One leucine on a helix of the target had three side chains of the starting binder gathered around it. It lay in a largely nonpolar stretch of surface, with two arginines nearby and acidic loops at the edge. The target was an anti-sigma factor antagonist from Streptomyces, and the binder was a 67-residue minibinder with three helices.

Target sequence: MTSTQGTGRPDRLSVKEHTANGIRVVTLCGEIDHDVTDALRDAVLPAAGQDRPRTAVDLSAVTFMDSSGINVLVSAHQAADDAGGWLRVAGAQGPVLRVIRLVGLDAVIACHPTVEQALGS

Starting binder: GKKFKFSELSKEEIKKLTDEEFEDAFQELLDEYRENGKDLDEDSPEVRDLLDSFREAHKKIFGKNNQ

Predicted complex (target, then binder):
């Protein structure tokens, strides 16, 4: 994690991961901006060479997102799609949901109200 | 209505926003961020850069957004 390279710097983005029914669930907490782009990319991109990756990105605890986050999510979606899998987002609320709608991310990536719904397909 | 009630815009209306309408929708987003405690000074270069970056993201996803 990049939080240790300068010592004592607090993480702006917390990442947790678990697997449910063959789907990688990535839970994000905090703020997404250009300072955390590498951490976000590491969390949401499919592993190189993975066949049919399935990723659900839980945004329910994300309180801010700028275009750097949008661009990473678009790239991760494309990489998953190219490998025959998918990337879905879930749980965006408040201003993060409004960012998604304003930029049109929900026209490219399946956006569900909850992680449970993103997993239910 | 296309004015300034972002929650009422359809996806098709969002796709077709003019530059002025986009900025108006962005102002509603800023207001919501500030209501949730985010300290954003609307006159700052940081907010201007944020607006510009969201314009670019919208353009990338939908193509050109010109009238």
């Amino acid at each position: 994690m990049t939080s240790t390279q300068g010592t004592g710097r607090p993480d702006r983005l917390s990442v947790k991961e678990h697997t449910a029914n063959g789907i990688r669930v990535v839970t994000l907490c905090g703020e997404i901006d250009h300072d955390v782009t590498d951490a976000l990319r590491d969390a949401v991109l499919p592993a190189a060479g993975q066949d049919r990756p399935r990723t659900a990105v839980d945004l329910s605890a994300v309180t801010f997102m700028d275009s750097s986050g949008i661009n990473v999510l678009v790239s991760a979606h494309q990489a998953a799609d190219d490998a025959g899998g998918w990337l879905r987002v879930a749980g965006a609320q408040g201003p993060v949901l409004r960012v998604i709608r304003l930029v049109g991310l929900d026209a490219v990536i399946a956006c569900h109200p909850t992680v449970e719904q993103a997993l239910g397909s | 209505g296309k004015k300034f009630k972002f929650s009422e815009l359809s996806k098709e209306e969002i796709k077709k926003l003019t530059d002025e309408e986009f900025e108006d929708a962005f102002q509603e987003l800023l207001d919501e961020y500030r209501e949730n405690g985010k300290d954003l000074d609307e006159d700052s270069p940081e907010v201007r850069d944020l607006l510009d970056s969201f314009r670019e993201a919208h353009k990338k996803i939908f193509g050109k957004n010109n009238q």

No affinities were measured, so every structure and binding outcome here is a prediction. Mutations always refer to the binder, and each variant was compared with the parent sequence, meaning the best design up to that point.

## Variant 1

When F6M+K38Q+A57R was introduced into the parent sequence, predicted binding declined. The binder's Phe6 had rested against target Arg98, Arg101 and Leu102, its Lys38 had formed a salt bridge with target Glu31, and its Ala57 had touched target Val103. None of the replacements held a steady contact, and the binder docked differently, so the blame could not be divided.

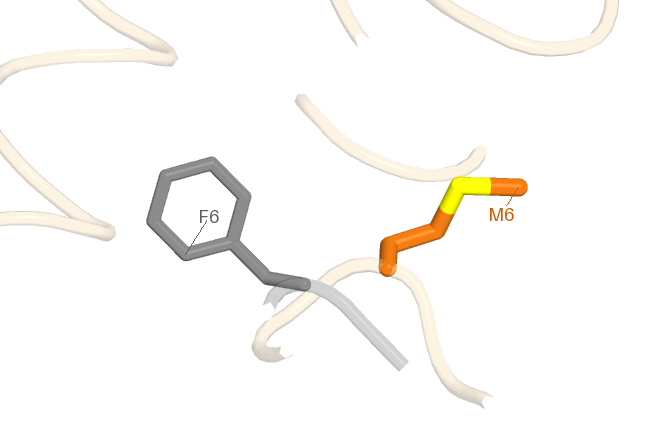
F6M, with the old binder laid onto the new pose and no target residue near enough to draw; close-ups show old side chains in gray, new ones in orange and target residues in blue. These views use one predicted model apiece and draw its polar contacts as dashes; the text goes by what most predictions agree on, which may be fewer bonds.

## Variant 2

The L50M+H58I change hurt predicted binding badly. Locally, little seemed amiss: Met50 kept the contact with target Asp66 and added Phe64, while Ile58 touched target Val103 as the histidine had. The losses came elsewhere, including the backbone hydrogen bond from binder Leu9 to target Arg101. Perhaps the branched isoleucine disturbed the seating of the third helix, but the local contacts did not explain the drop.

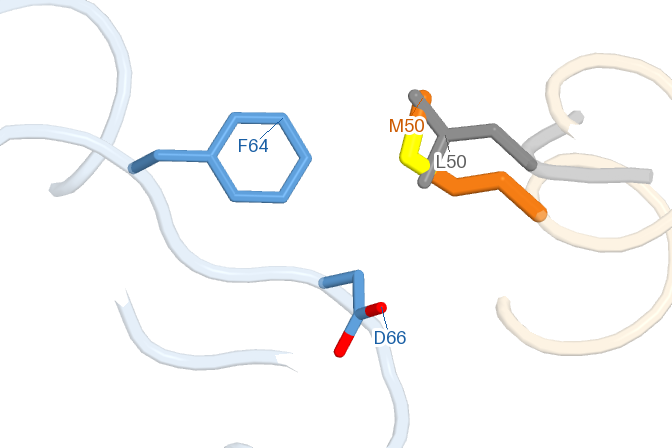
L50M beside target Phe64 and Asp66.

## Variant 3

The F6Y+F26Y+Y33I variant was expected to bind less tightly than the parent sequence. Binder Tyr33 had done two jobs, lying against target Phe64 and Pro95 and hydrogen bonding to the backbone of Met65. Isoleucine kept the packing but had no hydroxyl for the bond. Tyr6 gave up most of the phenylalanine's contacts, and position 26 only grazed target Leu102 with either ring.

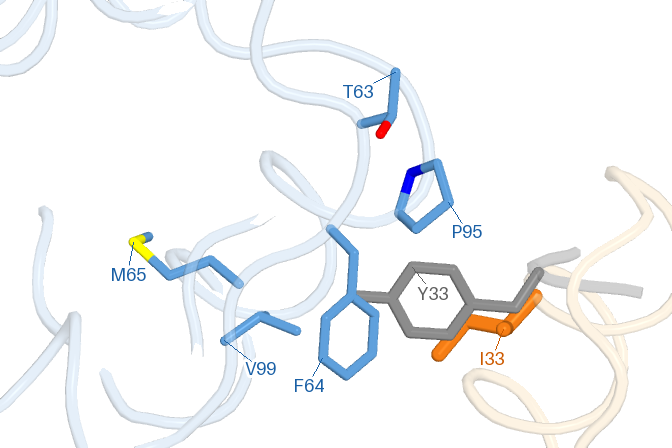
Y33I among target Thr63, Phe64, Met65, Pro95 and Val99.

## Variant 4

With K11Q+A25L+K38F, predicted binding went up. Gln11 turned a glancing contact into a hydrogen bond to the backbone of target Asp106 and also touched Ala107. Leu25 settled on target Leu102, which alanine had scarcely reached. Phe38 traded the salt bridge for a broad contact with target Glu31, Thr63 and Phe64, and burying a ring can be worth more than an exposed ion pair. Any of the three could have helped, and all were carried forward.

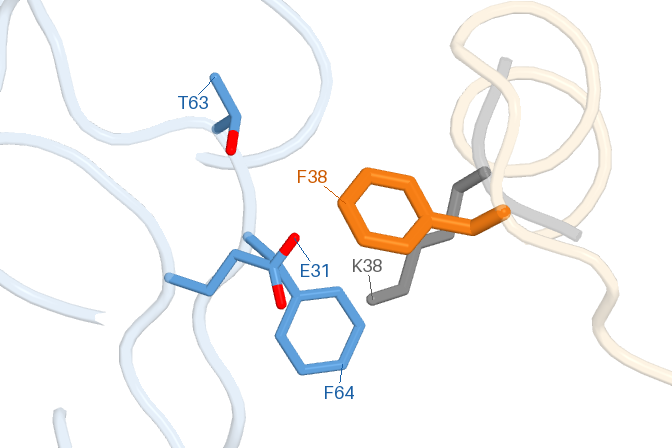
K38F beside target Glu31, Thr63 and Phe64.

## Variant 5

Once E32L+Y33M+F62D entered the new parent sequence, predicted binding fell sharply, and no reliable docked structure emerged. Binder Glu32 had paired with target Arg98, Tyr33 had bonded to the Met65 backbone, and Phe62 had covered target Gly104 and Ala107. Removing two polar links while putting a charge at a nonpolar contact was probably too much at once.

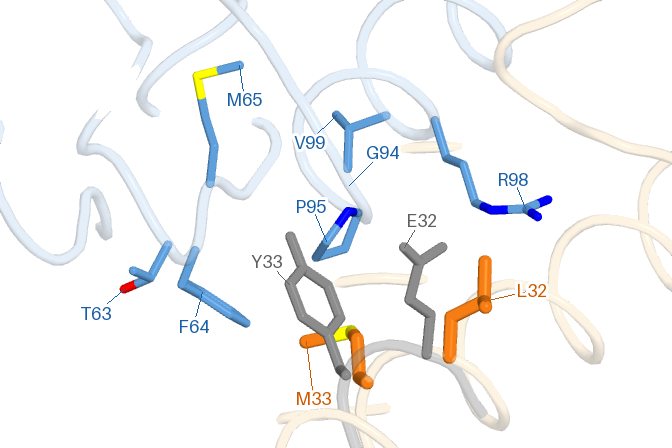
Y33M and E32L, laid onto the earlier design's pose, near target Phe64, Met65, Pro95 and Arg98.

## Variant 6

The L25V+I61Q change did heavy damage to modelled binding. Val25 still reached target Leu102. Ile61, however, had spanned target Val103, Gly104, Leu105 and Val108, and glutamine retained only Gly104 and Val108. Binder Gln11 also lost its hydrogen bond, and His58 left target Val103. A long polar side chain may have suited this greasy patch poorly, though the smaller valine could have contributed.

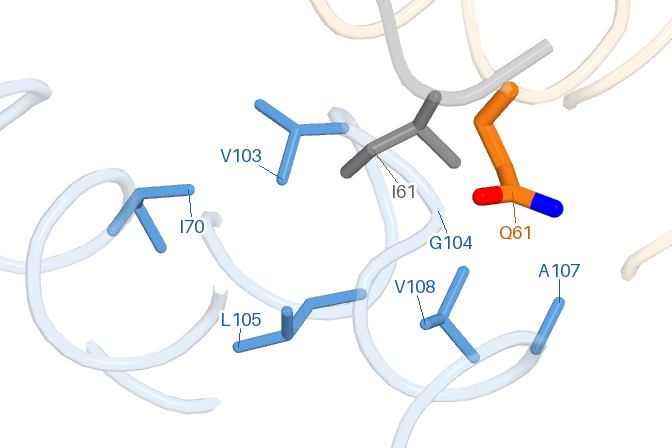
I61Q near target Val103, Gly104, Leu105 and Val108.

## Variant 7

The L9I+F38H+I61T variant was predicted to bind about as tightly as the parent sequence and was not adopted. Ile9 kept the bond to target Arg101, which used the binder's backbone. His38 stayed on target Phe64 and hydrogen bonded to Glu31. Thr61 covered less surface but bonded to the backbone of target Val103, while Gln11 switched to a different bond with target Asp106. The new hydrogen bonds may have offset the lost packing.

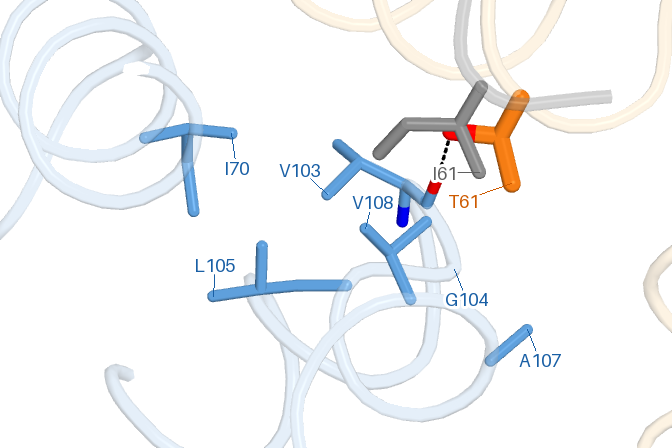
I61T near target Val103, Gly104, Leu105 and Val108.

## Variant 8

For F22I+F38L, computed binding went down steeply. Ile22 hardly reached target Leu102, and Leu38 kept only target Phe64 of the three residues the ring had touched. Binder Tyr33 also lost its bond to target Met65. Both replacements were still hydrophobic, which suggested that the size and flat shape of one or both rings mattered.

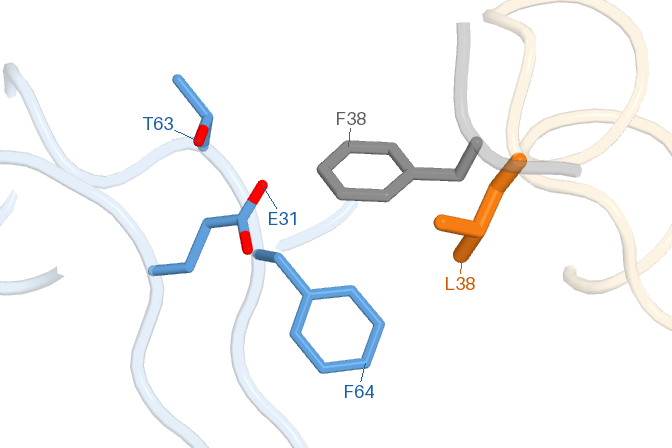
F38L beside target Glu31, Thr63 and Phe64.

## Variant 9

When F6M+L9A+Y33N went into the parent sequence, predicted binding weakened. Met6 preserved the phenylalanine's contacts this time, and both it and Ala9 made backbone hydrogen bonds to target Arg101. Asn33 merely brushed target Pro95, and binder Phe38 came away from target Glu31 and Phe64. The shortened side chain at position 33 was therefore the likeliest cause.

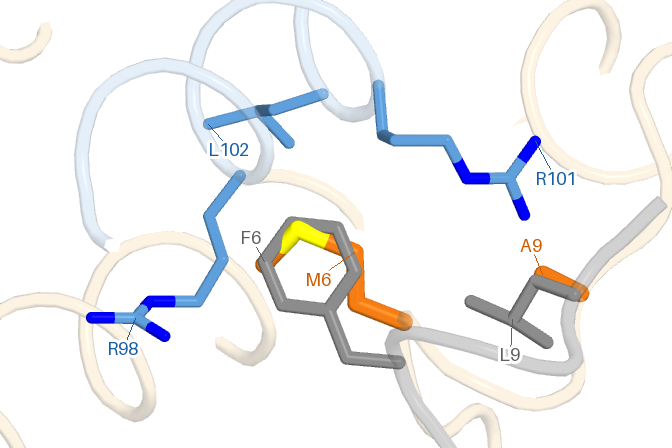
F6M and L9A near target Arg98, Arg101 and Leu102.

## Variant 10

The E8D+L25V+Y33V change hurt predicted binding. Position 8 made no lasting contact before or after, and Val25 remained on target Leu102. Val33 lost all of the tyrosine's contacts, and binder Gln11 lost its bond to target Asp106. Valine was apparently too short to reach the target from position 33.

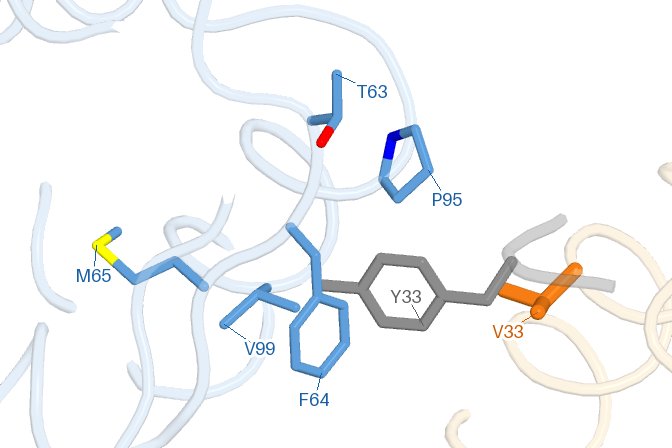
Y33V with target Thr63, Phe64, Met65, Pro95 and Val99.

## Variant 11

The F26D+F38N+I61S variant was expected to bind far less tightly than the parent sequence, and the model could not place it with confidence. Small polar residues had replaced the ring on target Phe64 and the isoleucine on target Val103. Phe26 had hardly touched the target, but a charge there might have unsettled the binder's own core.

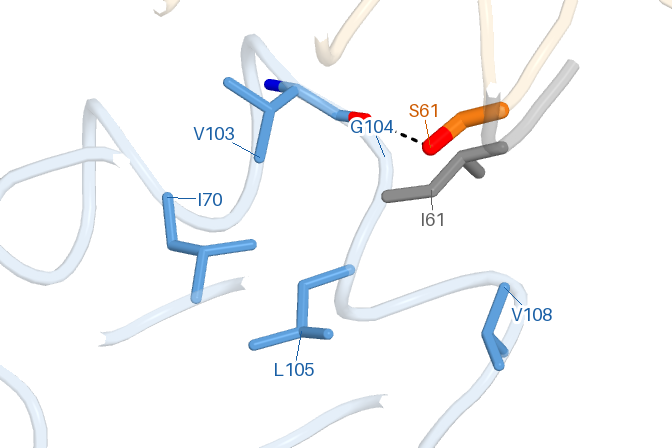
I61S near target Val103, Gly104, Leu105 and Val108.

## Variant 12

With Y33I+F38Y+F54I, predicted binding dropped a long way. Ile33 touched only target Pro95, and Tyr38 hydrogen bonded to target Glu31 but gave up its packing, so neither covered Phe64. Binder Phe54 had stretched from target Asp66 and Ser67 to Val99 and Val103. Isoleucine kept the valines and added Leu102 but no longer spanned the two sides of the site.

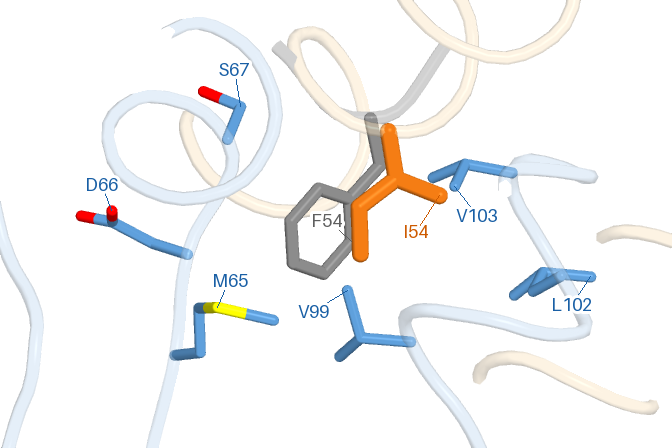
F54I among target Asp66, Ser67, Val99, Leu102 and Val103.

## Variant 13

Introducing E28L+E32R+A57D made predicted binding decline severely and left no trustworthy pose. Both binder glutamates had formed salt bridges with target Arg98. Now one was uncharged and the other positive, inviting repulsion. Asp57 also put a charge where alanine had met target Val103, so either region could have been responsible.

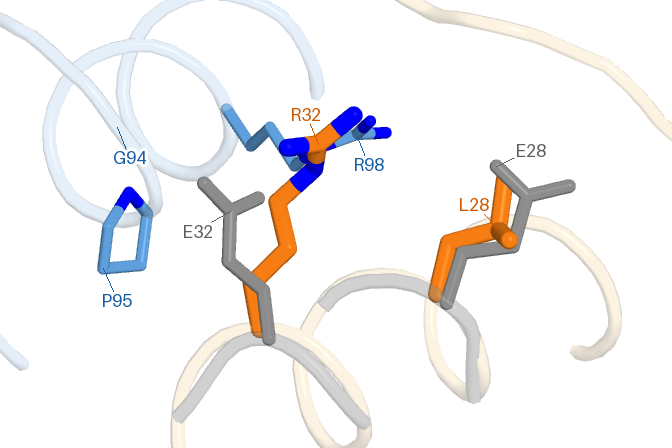
E32R and E28L, laid onto the earlier design's pose, near target Gly94, Pro95 and Arg98.

## Variant 14

The E28A+Y33E+F62I change was very costly to modelled binding. Ala28 could not pair with target Arg98, Glu33 retained only target Pro95, and Ile62 lost the ring's hold on target Gly104 and Ala107. Binder Leu29 and Glu32 also slipped off Pro95, suggesting that the second helix had loosened.

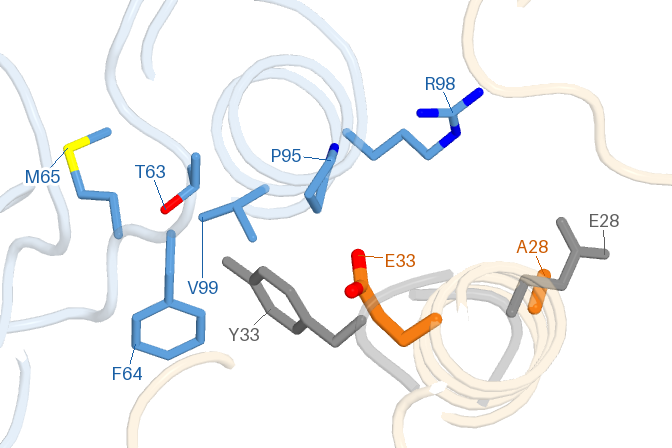
Y33E and E28A near target Phe64, Met65, Pro95 and Arg98.

## Variant 15

The F6Y+S53A variant was predicted to bind roughly as well as the parent sequence, which stayed in place. Tyr6 touched only target Arg98, and Ala53 could not make the serine's hydrogen bond to target Ser67. Neither loss seemed important, which also made F6Y a less likely culprit in variant 3.

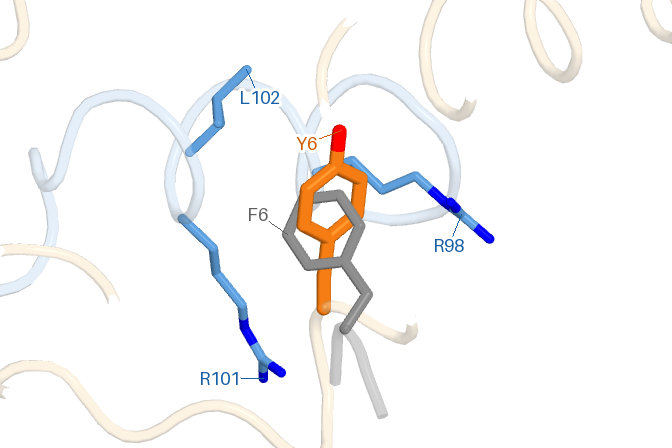
F6Y near target Arg98, Arg101 and Leu102.

## Variant 16

For L25I+Y33F+F54R, computed binding went down drastically, with no dependable complex to inspect. Ile25 changed the shape of the side chain facing target Leu102, and Phe33 lacked the hydroxyl for bonding to target Met65. Arg54 was the most suspect, since it put a charge where a ring had covered target Val99 and Val103.

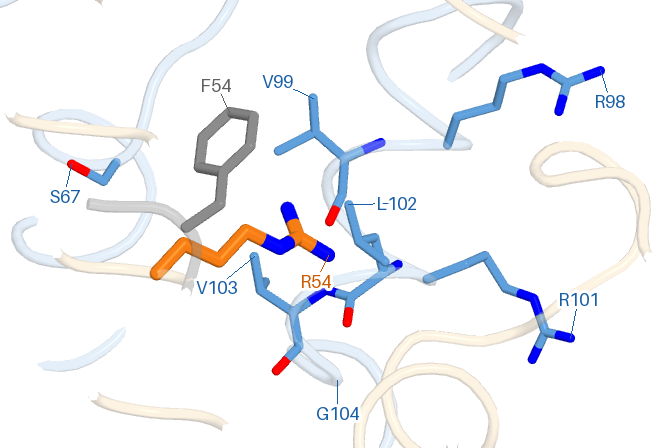
F54R, laid onto the earlier design's pose, near target Ser67, Val99, Leu102 and Val103.

## Variant 17

When E46R+L50M was introduced, predicted binding improved, and both mutations were kept. The contacts offered little explanation. Arg46 only skimmed target Asp33 and Phe64, Met50 only skimmed target Phe64 and Asp66, and binder Ser53 lost its hydrogen bond. Swapping a negative charge for a positive one near those aspartates may have helped. The result also cast suspicion on H58I in variant 2, although that had a different parent sequence.

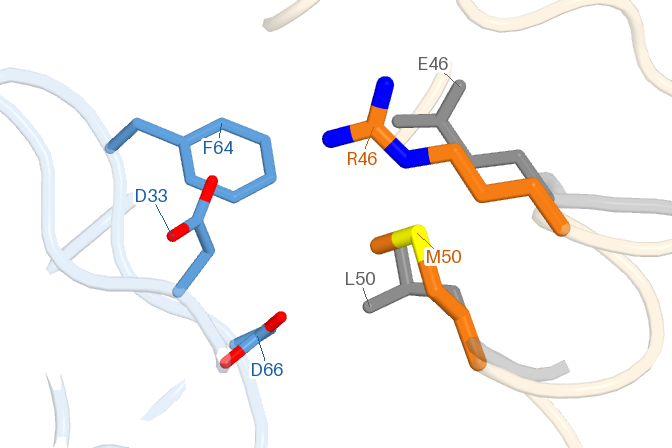
L50M and E46R near target Asp33, Phe64 and Asp66.

## Variant 18

The F6L+S7E+D41Y change helped predicted binding, and all three mutations were retained. Leu6 lay against target Arg98, Arg101 and Leu102, whereas the phenylalanine had by then been meeting Arg101 through a backbone hydrogen bond. Glu7 brought a complementary charge near both arginines but only brushed them. Tyr41 made no steady contact, and binder Glu28 lost its salt bridge, so the source of the gain remained uncertain.

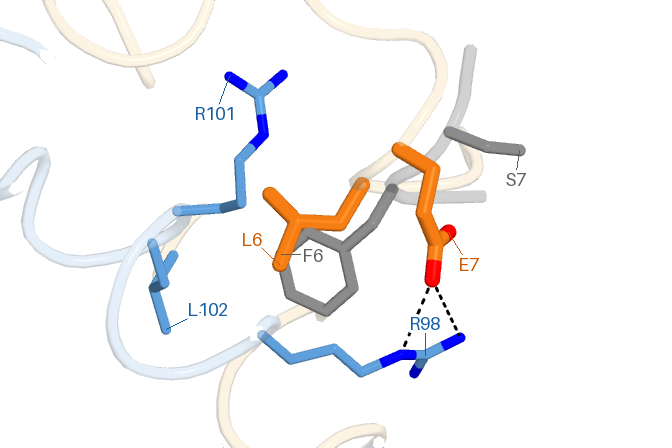
F6L and S7E near target Arg98, Arg101 and Leu102.

## The resulting design

Variant 18 was the best overall, carrying F6L+S7E+K11Q+A25L+K38F+D41Y+E46R+L50M. It was predicted to bind far better than the starting design, with a confidently modelled interface.

Final binder: GKKFKLEELSQEEIKKLTDEEFEDLFQELLDEYRENGFDLYEDSPRVRDMLDSFREAHKKIFGKNNQ

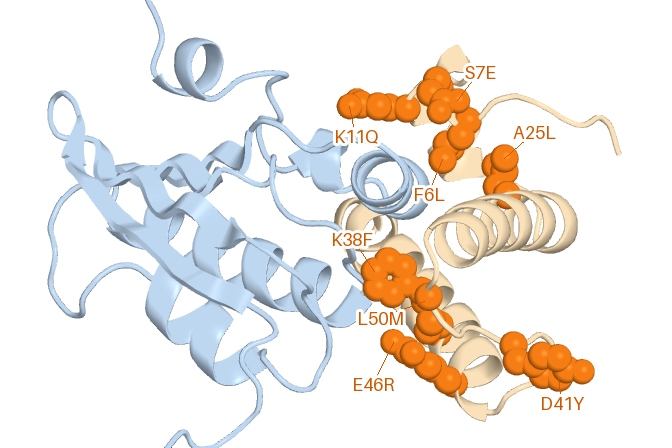
The whole final complex, with the target in pale blue, the binder in pale orange and side chains that differ from the start as orange spheres.

Because mutations always came in groups, the lessons for single positions were inferences. The predictions favored hydrophobic cover for target Leu102, supplied by binder Leu6, Ile14, Phe22 and Leu25. Around target Val99, Val103 and Gly104, they favored rings at binder positions 54 and 62, a small alanine at 57, histidine at 58 and isoleucine at 61, where threonine also appeared tolerable. Target Phe64 was best served by a ring at binder position 38 and by Tyr33, which combined packing with a hydrogen bond to the Met65 backbone. Every variant that replaced that tyrosine fared worse.

Around this nonpolar center, the predictions favored an acid at binder position 32 for target Arg98, a backbone hydrogen bond from position 9 to target Arg101, and glutamine at 11 for target Asp106. More tentatively, they favored charges at positions 7 and 46 opposite to those on the nearby target surface. They weighed against shrinking the rings at 22, 33, 54 and 62, facing Arg98 with a positive charge, and putting charged side chains on the target's nonpolar patch.